# Side-chain changes in a nanobody against a MarR family regulator

The starting design was a nanobody (VHH) modelled against a MarR family winged helix-turn-helix transcriptional regulator from Bacillota.

Target sequence: MEYNNNFLHWFKQIGEMIEKNGNSKLKDFGLTLSQCHILVYLRHKEEFQASYKEIETISKVAQSSAASMISRLEARGFVKTFTAKTDKRIKLLELTELGKSCVEATAKYIDELENELFEKLTEEEKQTLFVLLIKITN

Starting nanobody: QVQLQESGGGLVQAGGSLRLSCAASGSISSIYRTTWYRQAPGKQREWVATMDKSGATVYASSVEGRFTLSRDNAKNTVYLQMNSLKPEDTAVYYCNLRVGDVDYWGQGTQVTVSS

Predicted starting complex, target first:
Amino acid sequence: MEYNNNFLHWFKQIGEMIEKNGNSKLKDFGLTLSQCHILVYLRHKEEFQASYKEIETISKVAQSSAASMISRLEARGFVKTFTAKTDKRIKLLELTELGKSCVEATAKYIDELENELFEKLTEEEKQTLFVLLIKITN
Amino acid sequence: QVQLQESGGGLVQAGGSLRLSCAASGSISSIYRTTWYRQAPGKQREWVATMDKSGATVYASSVEGRFTLSRDNAKNTVYLQMNSLKPEDTAVYYCNLRVGDVDYWGQGTQVTVSS
């Protein structure tokens, strides 16, 4: 074997495949998978609000990349941005009514992405994979 | 606003049993993932068990075979049945509920196992 096919390479390849296929499914909404993740995160937040710092954390990207994603979401009307009343140094974003509708409209495509990922696995194999993934992430 | 309340802790003799409850209240349509952690004095927080949205469960090796997760969807409550308790199970037990990558935590419930 001339190429190293260890698990680290497989996990990276799977992550890249998920992002590519997700972006393709969300193309007609003008969203990437990462941007959709931000909207879903906000949908579950108290008052549908989060700080820019939270977005950096959940997106696992540099501050400039998080700010760019938020700017594009705001330009499409999916979020609004402002500063916290208690501390003007804190930048916040909030999911709009249009953003909530976008989360609902995209939900089936996110479900399809997961179903396609596991299409070739039996239910027993999916259960085993869940157990293994939980163990290696805890 | 989602709130979690753990209950069911207390003092029990080694070999005994307790059932912990983690009840969720507030504006929540479904539970995506529930995780129990525990923390003994002077130790780091330790993962105990996880149940995903489908009801599939995973346990830490230290508790597997002795602890069982279960769920009552009508009550938005997850239970941790703890059997064959040992003094080393003594800790504050915390429930975590994850909904769309947002984590919610309870205040914890004390479990003390005496020899």

The nanobody sat across two patches. Its framework residue W47 and CDR2 residues T50, D52, A56 and V58 covered target F130, V131, I134, K135 and N138, at the end of the last helix. In CDR3, V99, D101, V102 and Y104 met target H37, Y41, H44 and K45.

All structures and binding effects here were computed, not measured. Numbering runs sequentially along each chain, without an antibody scheme. Each trial changed the best design so far, called the template.

## Trial 1: S54Y, V58A, V99F, V102L

Together, these changes gave a predicted better binder. In CDR2, S54 had lacked a steady partner, whereas Y54 hydrogen-bonded to target E114 and lay against F130. The smaller A58 kept target I134 and K135 but let go of F130 and V131.

In CDR3, F99 and L102 brought larger hydrophobic side chains to the same partners, and D101 gained contact with target I58. Fuller packing may have helped, but no change was tested alone. All four entered the template.

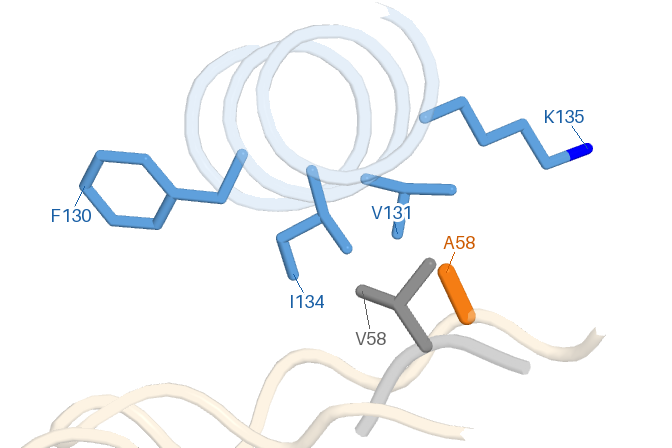
V58A beside target F130, V131, I134 and K135, with the old side chain gray, the new one orange and target residues blue. Dashes in these pictures mark polar contacts in a single prediction; only those that persist from model to model count as bonds in the text.

## Trial 2: I28T, T50S, A58G, F99L

Given these changes, the model expected greatly diminished binding. G58 lost alanine's contacts with target I134 and K135 and only grazed V131. S50 still met target I134, L99 still met H44, and CDR1 position 28 lost a faint touch on H44. Framework Y37 gained a hydrogen bond to target N138, and W47 reached K135. Trimming side chains at both patches may have outweighed those gains. The template stayed.

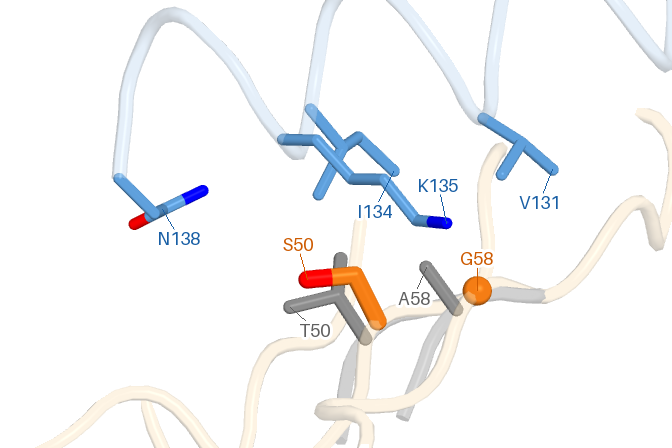
A58G and T50S with target V131, I134, K135 and N138.

## Trial 3: I28Y, D52F, Y54F, Y104F

With these changes made, binding was predicted to be far poorer, and they were dropped. The variant could not be placed reliably, so its contacts were unknown. Y54F removed the hydroxyl suited to bonding with target E114, and D52F may have crowded target F130. Effects from positions 28 and 104, both previously at target H44, could not be excluded.

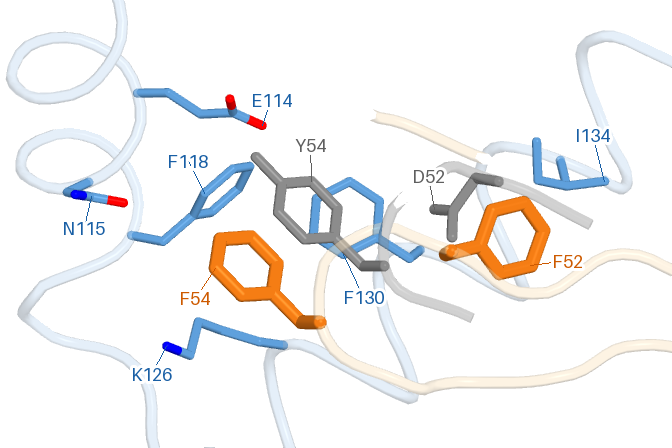
Y54F and D52F with target E114, N115, F118, K126, F130 and I134.

## Trial 4: T57I

Predicted affinity for T57I was improved. This CDR2 position only brushed target V131, both as threonine and as the more hydrophobic isoleucine. Binder Y104 also lost its hydrogen bond to the backbone of target H44. The contacts did not explain the gain. I57 joined the template.

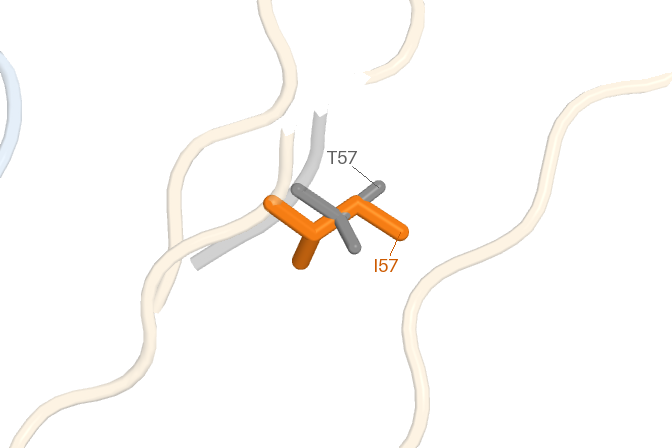
T57I, with no target residue near enough to draw.

## Trial 5: Y54I, G55L

Y54I with G55L made a much worse binder in the prediction, and neither was kept. No dependable pose emerged. Isoleucine's side chain could not replace the hydrogen bond from Y54 to target E114. Leucine at 55, where glycine had skimmed target Q127, may also have strained the CDR2 turn.

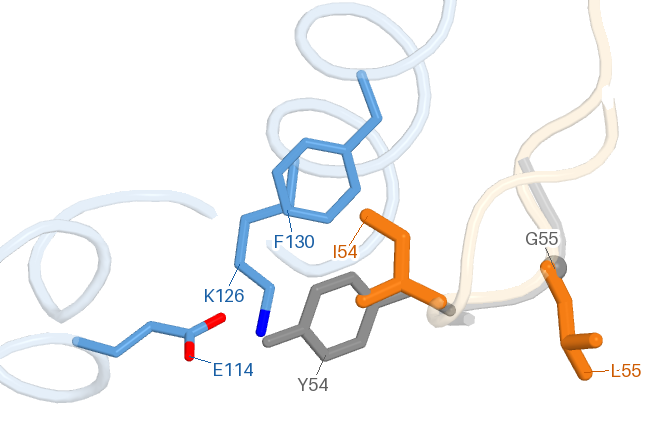
Y54I and G55L laid onto the template's pose, with target E114, K126 and F130.

## Trial 6: A56R

Given A56R, the model expected diminished binding. A56 had rested on target F130. Arginine kept that contact, reached Q127 and formed a salt bridge with E114, but the pose shifted. Binder K53 gained a salt bridge to target D111, the I57 backbone bonded to target Q127, and A58 traded target K135 for F130.

Meanwhile, binder Y54 lost its bond to E114 and its packing against F130. Displacing the tyrosine plausibly cost more than the new charge pairs returned. A56 stayed.

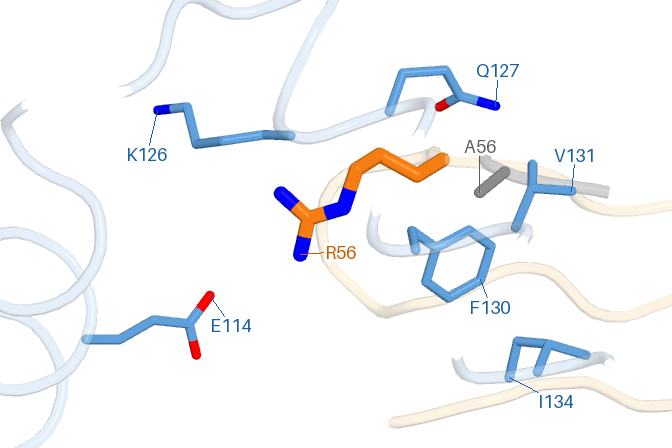
A56R with target E114, K126, Q127, F130, V131 and I134.

## Trial 7: Y54L, I57V, F99L, D101L

With this set, binding was expected to be far poorer, and the template stood. The model found no convincing placement. Leucines at 54 and 101 could not supply the side-chain hydrogen bonds to target E114 and H37, which may have weakened both patches at once. The smaller residues at 57 and 99 could not be judged separately.

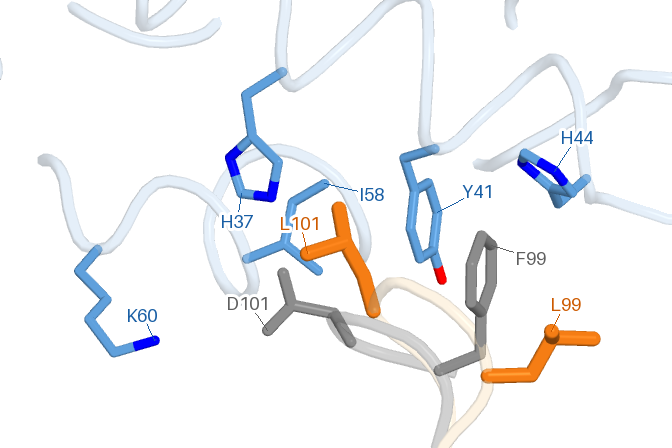
D101L and F99L laid onto the template's pose, with target H37, Y41, H44, I58 and K60.

## Trial 8: R98K

Computed affinity for R98K was essentially unaltered. Neither residue at this CDR3 position held a steady target contact, and the positive charge was preserved, which probably made the swap easy to tolerate. The template kept R98.

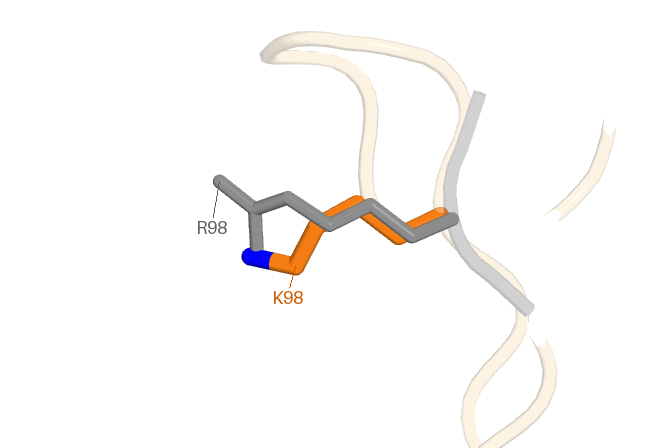
R98K, with no target residue within drawing range.

## Trial 9: D101Y

D101Y was modelled as a worse binder and was not retained. Tyrosine still lay against target Y41 and I58, but a hydrogen bond to the I58 backbone replaced the one to H37. This suggested that a short carboxylate paired with the histidine suited the site better than a large neutral ring.

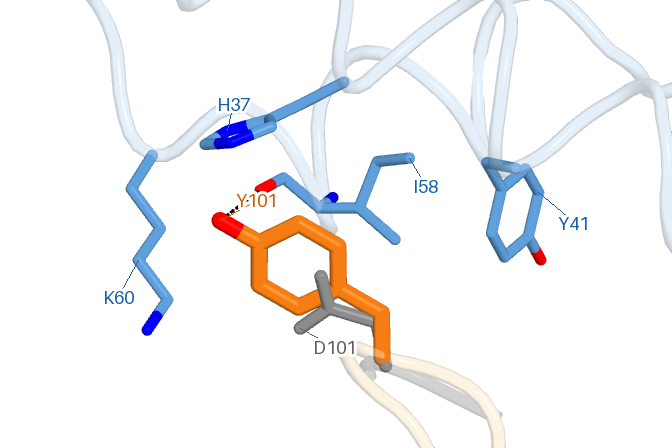
D101Y with target H37, Y41, I58 and K60.

## Trial 10: Y54S, A58V, F99V, L102V

Given these reversions of trial 1, the model expected sharply diminished binding. S54 lost target E114 and F130, the CDR3 valines offered less surface to the same partners, and D101 no longer reached target I58. V58 regained target F130 and V131, and Y104 recovered its bond to the H44 backbone, without making up the difference. The trial 1 residues, supported again as a group, stayed.

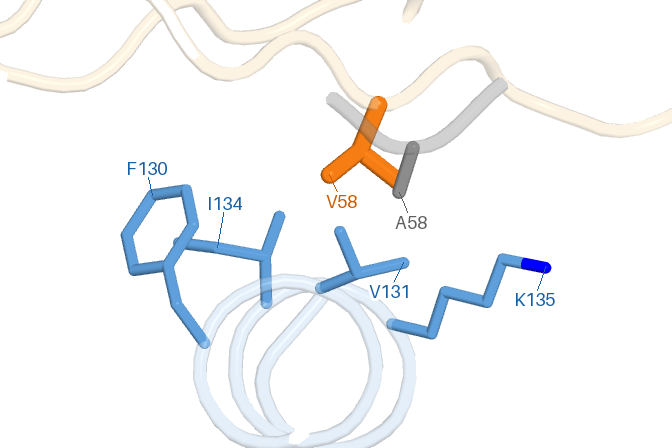
A58V with target F130, V131, I134 and K135.

## Trial 11: T50Y, F99S

With T50Y and F99S, predicted binding was much poorer, and both were discarded. No trustworthy pose was available. Tyrosine may have been too large where T50 met target I134, while serine removed the ring that had rested on target H44. Either could have contributed.

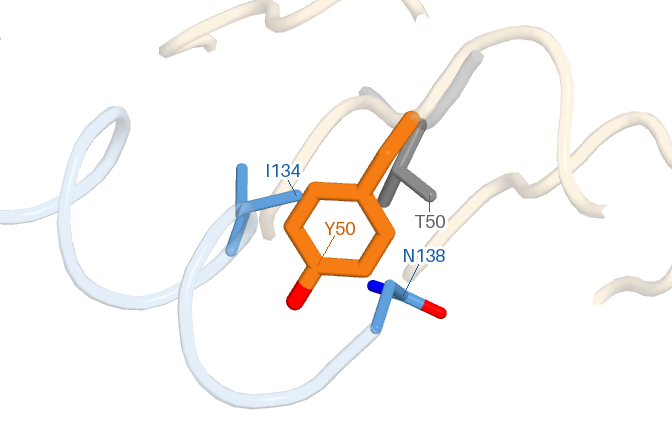
T50Y laid onto the template's pose, with target I134 and N138.

## Trial 12: I31S

Modelled affinity for I31S was about the same. This CDR1 position made no lasting target contact before or after, consistent with its tolerating a small polar residue in place of a hydrophobic one. I31 remained.

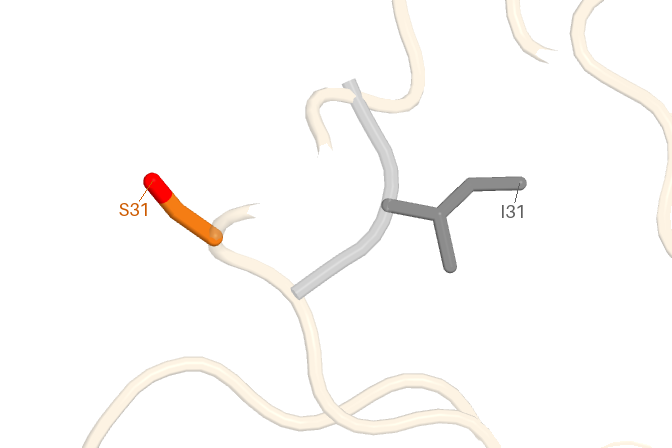
I31S, with the template laid onto the new pose and no target residue close enough to show.

## Trial 13: D101G, L102Y

This CDR3 pair gave a far worse predicted binder. G101 lost the bond to target H37 and the contact with Y41, and scarcely reached I58. Y102 kept target Y41 but left H44 and K45 for target T57. Both changes may have loosened the loop's hold, and neither was carried forward.

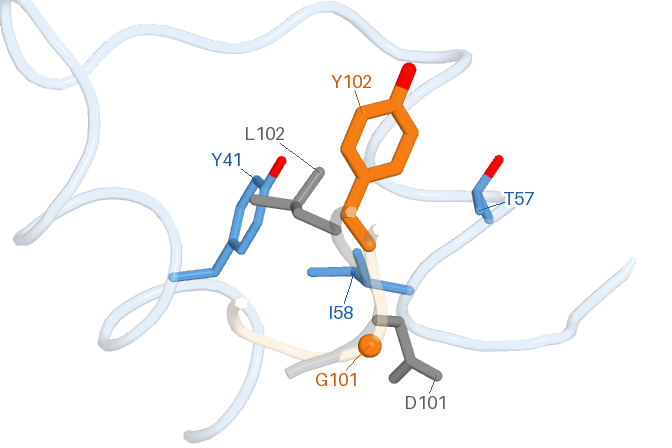
L102Y and D101G, with the template laid onto the new pose, beside target Y41, T57 and I58.

## Trial 14: T50I, D52F, I57Y, L102V

Given these changes, the model expected much weaker binding, so the template was kept. The pose was too uncertain to read. Added CDR2 bulk may have crowded target F130, V131 and I134, while V102 shortened the side chain facing target Y41, H44 and K45.

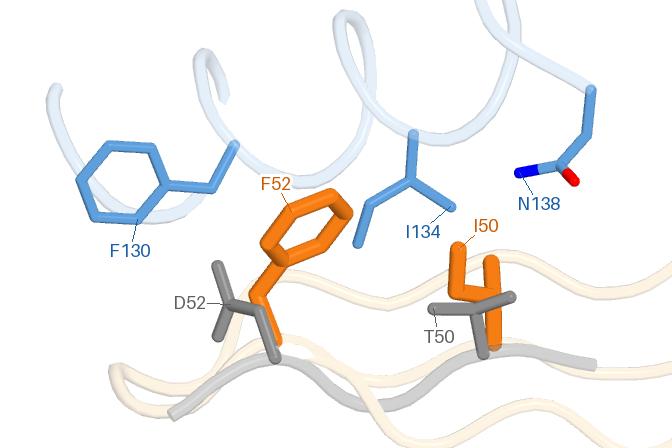
D52F and T50I laid onto the template's pose, with target F130, I134 and N138.

## Trial 15: I28T, D103Q

With I28T and D103Q, binding was predicted to be better, and both entered the template. CDR1 became more polar and CDR3 lost a negative charge. Neither position had a steady target contact before or after, so the contacts left the gain unexplained.

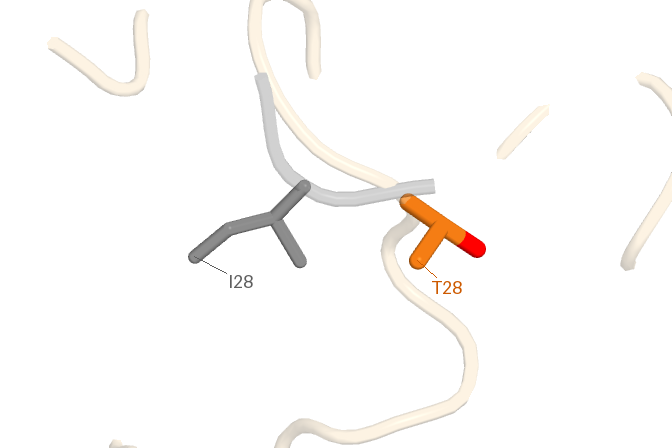
I28T, with no target residue near enough to appear.

## The resulting design

The best design overall came from trial 15: QVQLQESGGGLVQAGGSLRLSCAASGSTSSIYRTTWYRQAPGKQREWVATMDKYGAIAYASSVEGRFTLSRDNAKNTVYLQMNSLKPEDTAVYYCNLRFGDLQYWGQGTQVTVSS

It carried I28T, S54Y, T57I, V58A, V99F, V102L and D103Q. Its predicted binding was far better than that of the starting design, with moderate confidence in the modelled interface.

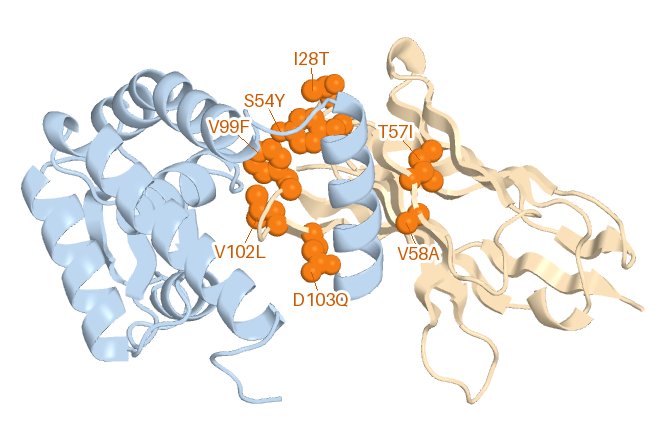
The final complex, with the target pale blue, the binder pale orange and side chains that differ from the start as orange spheres.

## What the target wants from a binder

In CDR2, the predictions favored tyrosine at 54, offering a hydroxyl to target E114 and a ring to F130. They favored compact residues nearby: T50 on target I134, A56 on F130 with a backbone bond to Q127, and A58 on I134 and K135. Framework W47 covered target N138.

In CDR3, they favored aspartate at 101 for target H37, flanked by hydrophobic F99 and L102 over target Y41, H44 and K45. Binder I57 and the T28/Q103 pair were also preferred, for no evident structural reason.

The predictions argued against arginine at 56 and tyrosine at 101, although each made new polar contacts. Replacing Y54, adding bulk at 50 or 52, shrinking F99 and placing glycine at 58 also looked best avoided, but that evidence came only from combined changes.